Q: What is the target, and where does the binder sit on it?

A: It is a DUF192 domain-containing protein from Coriobacteriaceae. The site spans a helical stretch, several strands and nearby loops, mixing hydrophobic and basic side chains. All structures and outcomes here are computed predictions, untested by experiment.

Q: Here is the target sequence: MSFKYDIPCVATTRSGAEVPLSLRAAKTFRDKAIGYMGARSIAKFCGTVYSRGRSFHTLFMRIPVDVCWIGRFDPSNQSWPVVSLDASVAPWRILFAPRGAVGGIEVAPGTFTESDRPLLIRRLD

And here is the starting minibinder, 69 residues long: GMFSFEFDDPGSRDDIAFIYFLVLVVVYFERGDSIEQAEKALEKAERFAKSESSREQVDEAREYLKELQ

The predicted pose of the binder on its target:
Amino acid sequence: MSFKYDIPCVATTRSGAEVPLSLRAAKTFRDKAIGYMGARSIAKFCGTVYSRGRSFHTLFMRIPVDVCWIGRFDPSNQSWPVVSLDASVAPWRILFAPRGAVGGIEVAPGTFTESDRPLLIRRLD
Amino acid sequence: GMFSFEFDDPGSRDDIAFIYFLVLVVVYFERGDSIEQAEKALEKAERFAKSESSREQVDEAREYLKELQ
């Protein structure tokens, strides 16, 4: 059960810090439903992008996860705007997208902080 | 995981039930319980699918079950 993280990205935070990310895209119903269900850890700086989504769940998860709510991908600068962050979301929660979010990026817990949240996530490929 | 359907009343009992039963479709099928239980979970999710987008999500789940049989 290893994931192929084939989308190199960088997040820029409110302070201007740059955080490298390696993402995989959730494309199938299975990938979107499962996410990191049952995982005991998520590799540092790794995560999953859901280009479209209005609800997020952590049912059957064993670990918390950081959730970046994203807007529509902007191909002119190869990036997603980050609408908001839910840091360290516990297992057994259901979250609903805030206004302006069309999808999300879930990453290893502790990747971001609320005080210096990501503003933009850019694809490097 | 993340689902794309639109909510009329986010956080309502029906929306929560819908999400729960959709997740159970995958849990029952992927964890080896039975296709029969996965299909029953999908039937239950369908009862809570009140919008066009949630019904589209049910169709996606149905295709998932068909494809793997």

How do they meet?

A: The binder's first strand makes backbone hydrogen bonds with target Lys32, Arg54, Ser55 and His57. A loop leads into helix 1, which lies across target Phe29, Ile34, Phe60 and Ile94, while helix 3 also meets Phe29. Each design is built on, and compared with, the best so far, called the parent sequence.

Q: Binder Glu6 and Glu30 form salt bridges with target Arg54 and Arg30, respectively. Is predicted binding worse with Glu6 to Ile and Glu30 to Arg?

A: Yes, worse. Both bridges disappear. The new arginine reaches target Ile34 and the Met37 backbone but sits near target Arg30, so repulsion probably adds to the lost attraction.

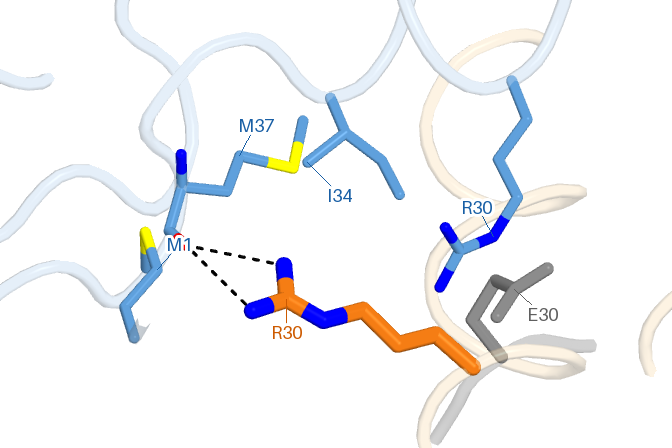
Glu30 to Arg, with the old side chain gray, the new one orange, and target Arg30, Ile34 and Met37 blue. The close-ups each come from a single predicted structure, whose polar contacts are dashed; the text goes by what most predictions agree on, which may be fewer bonds.

Q: Binder Phe5, in the loop, grazes target Arg54 and Ser55; Ile16, in helix 1, grazes target Ile94. True or false: Phe5 to Val with Ile16 to Tyr weakens predicted binding.

A: False, it is predicted to strengthen, and this becomes the parent sequence. Val5 makes a backbone hydrogen bond to target Ser55, and Tyr16 covers target Ile94 and Phe96. A better-seated loop, the added aromatic surface or both may help.

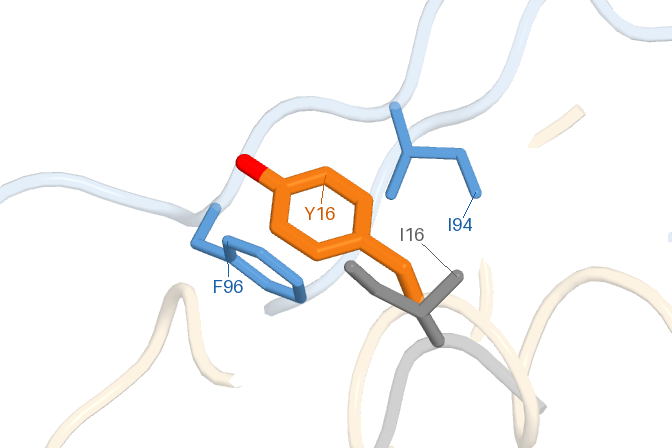
Ile16 to Tyr beside target Ile94 and Phe96.

Q: Binder Glu6 now rests on target Arg54, while Glu30 touches target Ile34 and pairs with Arg30. Does Glu6 to Met with Glu30 to Ala improve modelled binding?

A: No, it is far worse. Met6 still meets target Arg54, but Ala30 hardly reaches Arg30. The missing salt bridge is a likely cost.

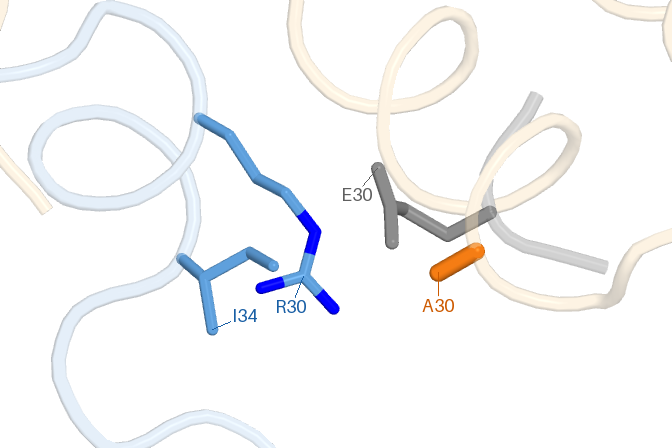
Glu30 to Ala near target Arg30 and Ile34.

Q: Binder Met2 occupies a target pocket lined by Tyr50, Gly53, Phe56, Trp69, Gly103 and Gly104; loop residue Pro10 touches target Phe96. Is Met2 to Phe with Pro10 to Ala predicted to bind worse?

A: Yes, worse. Phe2 trades target Gly103 for Glu106, Ala10 keeps its contact, and binder Gly1 loses a hydrogen bond to target His57. The ring may nudge the strand, or alanine may loosen the loop.

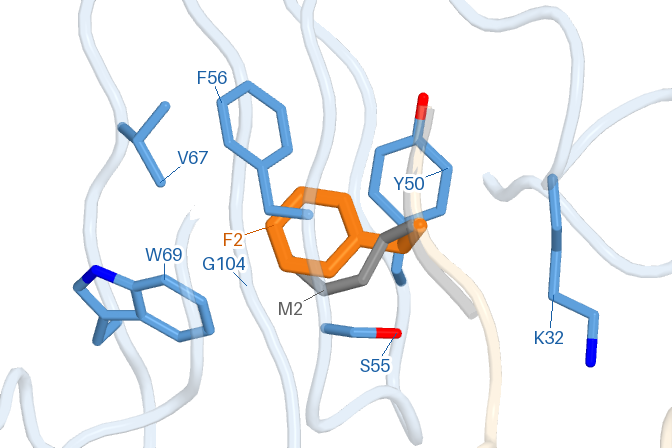
Met2 to Phe among target Tyr50, Phe56 and Trp69.

Q: Binder Val5 hydrogen-bonds to target Ser55, and Ile19 in helix 1 leans on target Ile94. True or false: Val5 to Glu with Ile19 to Thr weakens computed binding.

A: True, greatly. Glu5 lacks that bond and only skims target Arg54. Thr19 still touches target Ile94, though a polar group probably suits it less.

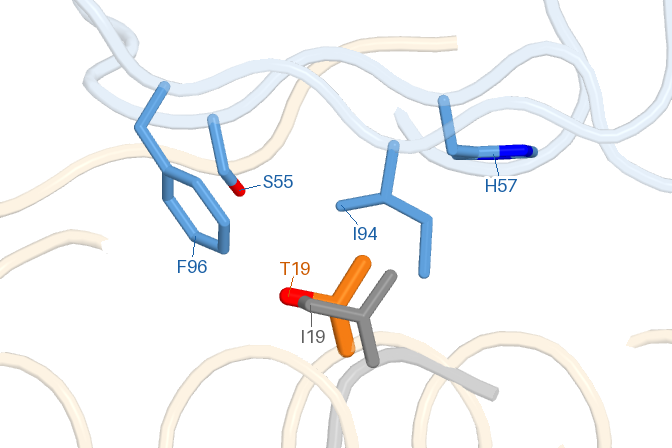
Ile19 to Thr near target His57, Ile94 and Phe96.

Q: Does predicted binding rise with Val5 to Phe, again beside target Ser55, plus Leu68 to Gln, at a helix 3 position with no stable contact?

A: No, it falls. Gln68 makes no stable contact either, and restoring Phe5 removes the bond to target Ser55, suggesting valine seats this loop better.

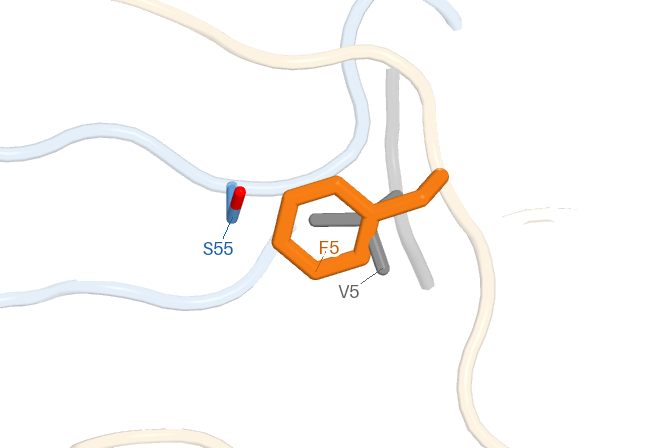
Val5 to Phe beside target Ser55.

Q: Binder Met2 fills the pocket, and Glu6 touches target Arg54. Is Met2 to Lys with Glu6 to Met expected to bind worse?

A: Yes, far worse. Neither new residue keeps a stable contact, and the strand loses its hydrogen bonds to target Ser55 and His57. Burying lysine's charge in a hydrophobic pocket is probably too costly.

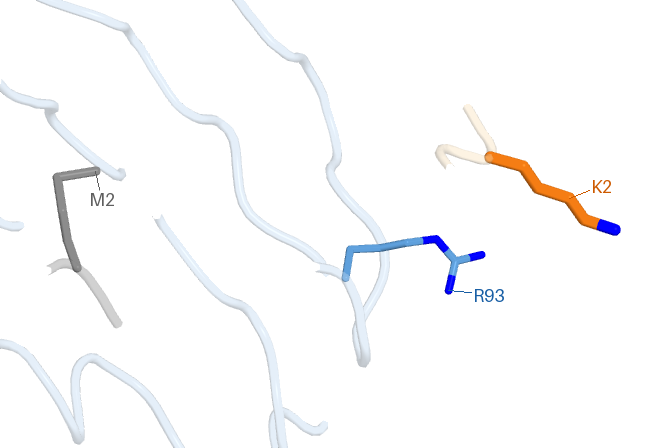
Met2 to Lys near target Arg93, with the old binder laid onto the new pose.

Q: Binder Gly1 hydrogen-bonds with target His57, and Tyr64 in helix 3 lies against target Phe29 and Arg30. True or false: Gly1 to Asp with Tyr64 to His weakens predicted binding.

A: True, severely. The binder cannot be placed reliably, so contacts offer no explanation.

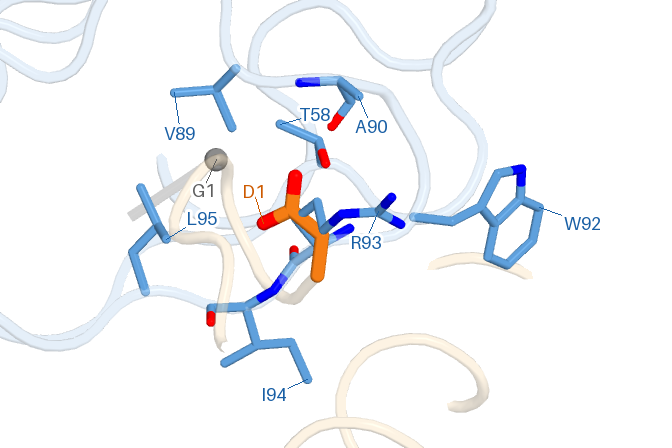
Gly1 to Asp overlaid on the parent's pose, near target Trp92, Arg93 and Ile94.

Q: Binder Ser4, in the loop, brushes target Gly53 and Arg54; Glu60, in helix 3, touches target Phe29. Does Ser4 to Tyr with Glu60 to Gly improve modelled binding?

A: No, it worsens. Tyr4 settles against target Arg52, Gly53 and Arg54, but Gly60 nearly loses Phe29. Glycine may also destabilize the helix.

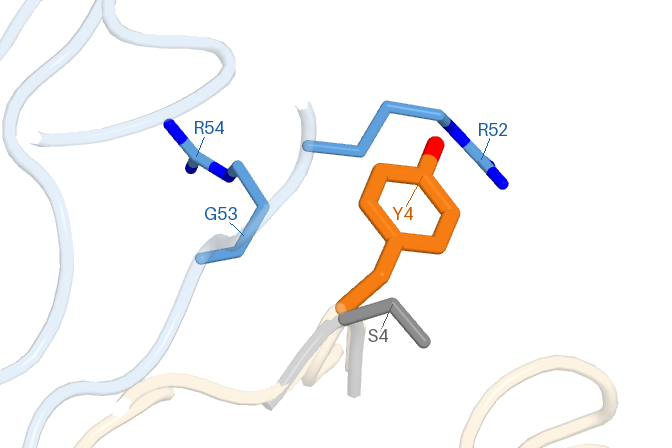
Ser4 to Tyr beside target Arg52, Gly53 and Arg54.

Q: Is predicted binding worse with Ser4 to Ala, at that same light contact, and Pro10 to Ala, over target Phe96?

A: Yes, worse. Both alanines keep the old contacts, which leaves the drop unexplained. Losing proline's rigidity is one possibility.

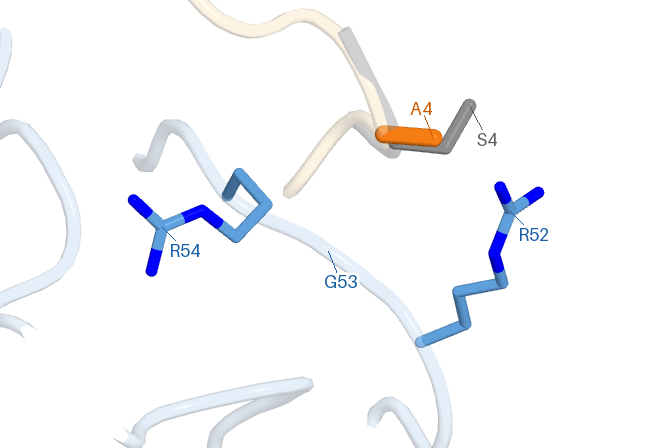
Ser4 to Ala beside target Arg52, Gly53 and Arg54.

Q: True or false: Met2 to His in the pocket, with Ser4 to Ala beside target Gly53 and Arg54, weakens computed binding.

A: True, it weakens. Ala4 touches only lightly. His2 hydrogen-bonds to the backbone of target Gly53 but loses Gly103 and Gly104, so it may fill the pocket less well.

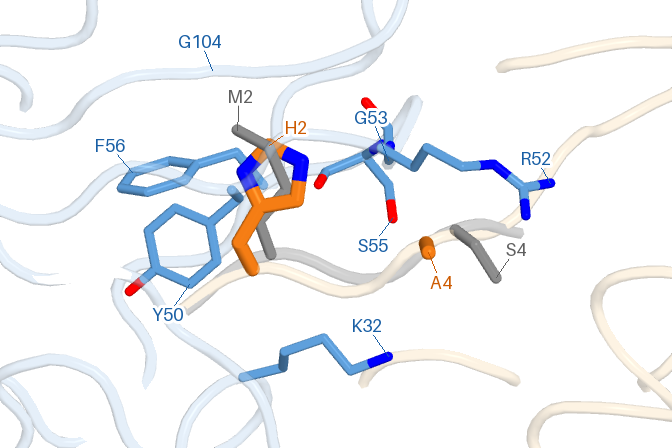
Met2 to His and Ser4 to Ala, with target Tyr50, Gly53 and Phe56.

Q: Binder Pro10 meets target Phe96, and Tyr64 meets target Phe29 and Arg30. Does Pro10 to Tyr with Tyr64 to Gln raise predicted affinity?

A: No, it drops. Neither Tyr10 nor binder Tyr16 holds target Phe96, and Gln64 keeps only Phe29. Thinner packing at either patch could be responsible.

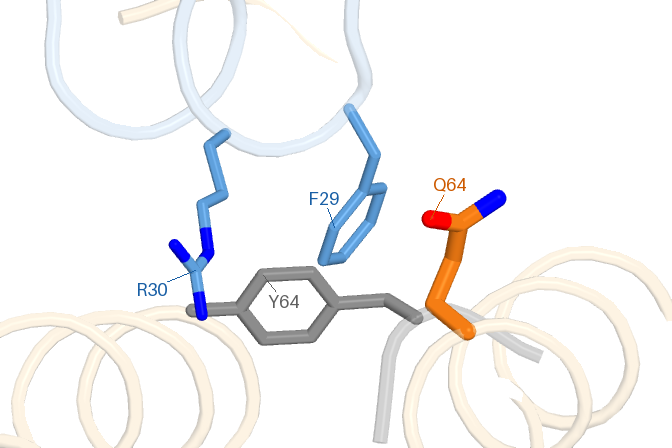
Tyr64 to Gln beside target Phe29 and Arg30.

Q: Binder Phe3, in the strand, nestles among target Phe29, Ala33 and His57. Is Phe3 to Gln, with Tyr64 to His also beside Phe29, predicted to bind worse?

A: Yes, far worse, with no dependable arrangement of the complex. Losing hydrophobic cover around target Phe29 is a plausible cause.

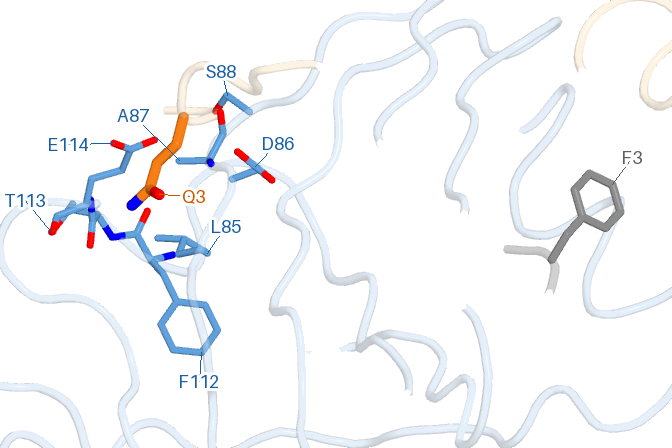
Phe3 to Gln overlaid on the parent's pose, near target Leu85, Asp86 and Phe112.

Q: Binder Leu24, in helix 1, touches target Phe60. True or false: Leu24 to Tyr, with Phe3 to Leu in the Phe29 patch, weakens modelled binding.

A: True, by a wide margin. Tyr24 still meets target Phe60. Leu3 keeps its backbone bonds and target Ala33 but loses Phe29 and His57, suggesting that spanning them takes the larger ring.

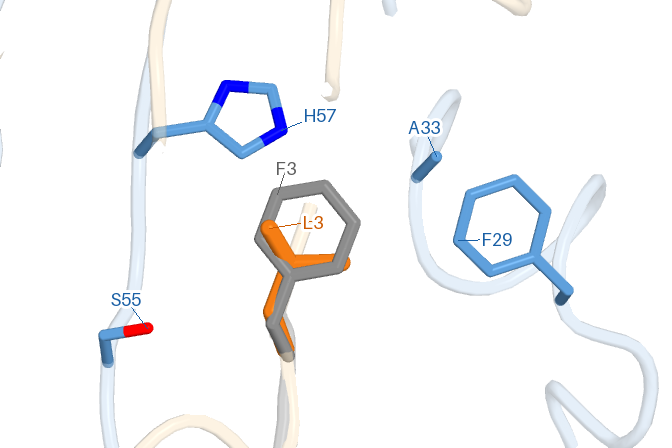
Phe3 to Leu among target Phe29, Ala33 and His57.

Q: In helix 1, binder Asp15 rests on target Phe96, while Arg31 has no lasting contact. Does Asp15 to Ala with Arg31 to Phe improve predicted binding?

A: Yes, it goes up, and both substitutions join the parent sequence. Ala15 keeps target Phe96, and Phe31 takes over target Ile34 from binder Glu30. Nonpolar side chains probably suit these hydrophobic partners, though neither substitution is assessed alone.

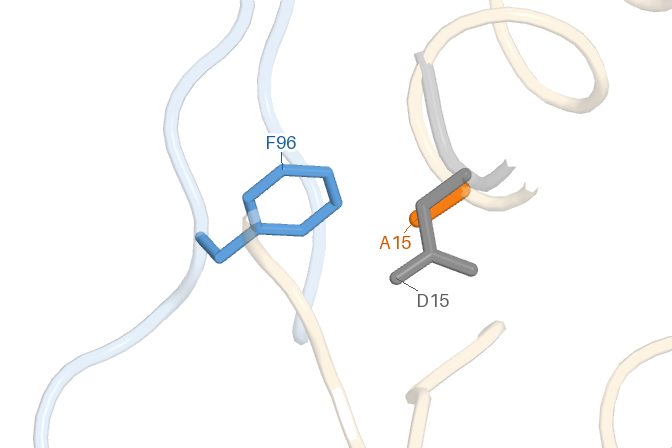
Asp15 to Ala beside target Phe96.

Q: Binder Tyr16 covers target Ile94 and Phe96, and Ala61 in helix 3 touches target Phe29. Is Tyr16 to Phe with Ala61 to Ile expected to bind worse?

A: Yes, much worse. Phe16 loses target Phe96, and binder Val5 loses its hydrogen bond. Ile61 touches target Phe29, but binder Glu60 and Tyr64 no longer do, perhaps because its bulk holds them away.

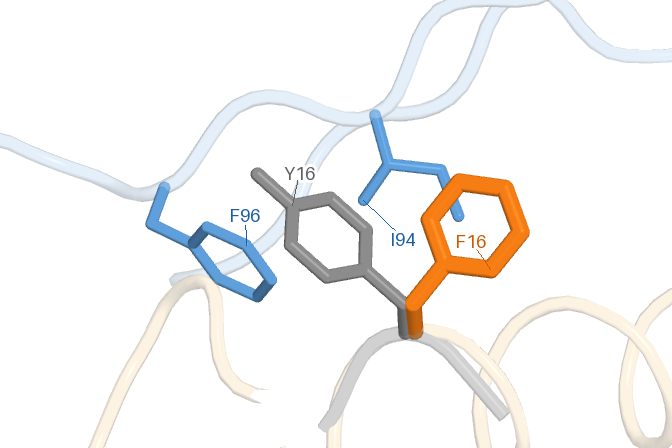
Tyr16 to Phe beside target Ile94 and Phe96.

Q: Binder Gly1 and Val5 hydrogen-bond to target His57 and Ser55, respectively. True or false: Gly1 to Asp with Val5 to Thr weakens predicted binding.

A: True, sharply, and the binder's placement becomes uncertain. Both designs with Asp1 behave this way, hinting that its size or charge disrupts strand pairing.

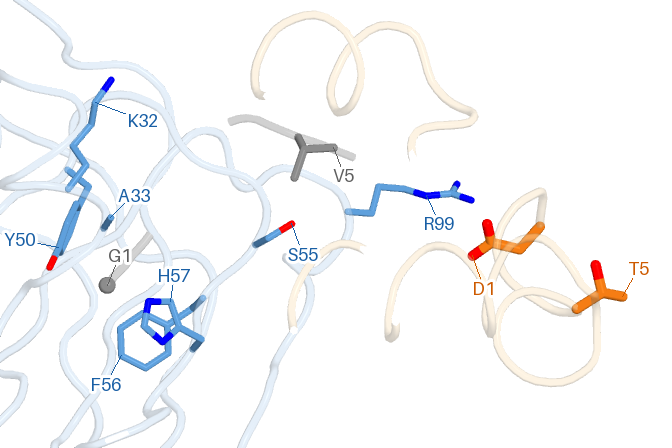
Gly1 to Asp and Val5 to Thr overlaid on the parent's pose, near target Ser55 and His57.

Q: Binder Leu22, in helix 1, grazes target Phe29, while Tyr64 covers Phe29 and Arg30. Does Leu22 to Asp with Tyr64 to Val improve computed binding?

A: No, it is far worse, with no trustworthy pose. Charge near a hydrophobic patch and the missing ring could each contribute.

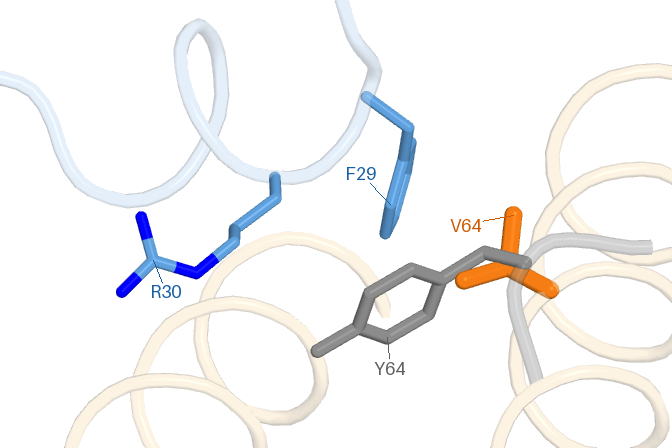
Tyr64 to Val overlaid on the parent's pose, near target Phe29 and Arg30.

Q: Binder Met2 sits in its pocket, and Glu6 again forms a salt bridge with target Arg54. Is Met2 to Phe with Glu6 to Ala predicted to bind worse?

A: No, they are comparable, and the parent sequence stays. Phe2 again trades target Gly103 for Glu106, and Ala6 touches Arg54 without the bridge. The earlier drop with Phe2 may therefore reflect Pro10 to Ala, although the parent sequences differ.

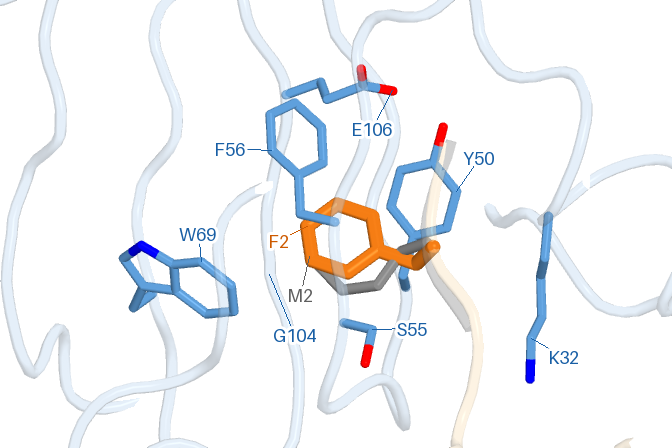
Met2 to Phe among target Tyr50, Phe56, Trp69 and Glu106.

Q: Which design is best overall?

A: The one carrying Phe5 to Val, Asp15 to Ala, Ile16 to Tyr and Arg31 to Phe. It is predicted to bind far better than the start, with a confidently modelled interface. Its sequence is: GMFSVEFDDPGSRDAYAFIYFLVLVVVYFEFGDSIEQAEKALEKAERFAKSESSREQVDEAREYLKELQ

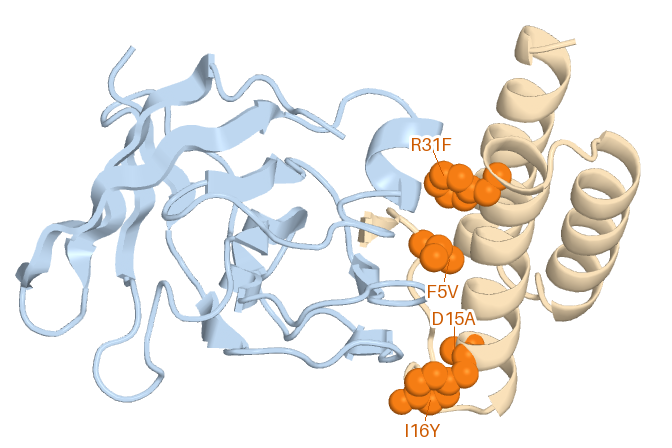
The final complex, with the target pale blue, the binder pale orange and side chains that differ from the start as orange spheres.

Q: What does this target want from a binder?

A: Substitutions come in pairs, so individual preferences are inferred. The predictions favor a backbone-paired strand with glycine at binder position 1, methionine or perhaps phenylalanine in the pocket at 2, and phenylalanine at 3, followed by a loop with Val5 and Pro10. In helix 1, they favor Ala15, Tyr16 and Ile19 over the target's Ile94 and Phe96 patch, Phe31 on target Ile34, and Glu30 opposite target Arg30. Binder Val23, Val26 and Val27, never varied, supply central hydrophobic contacts, while small Ala61 and aromatic Tyr64 cover target Phe29.

The predictions disfavor charged side chains at binder positions 1, 2, 5 and 22, polar replacements at 3 and 19, loss of the acid at 30, glycine at 60, bulk at 61 and smaller side chains at 3 or 64.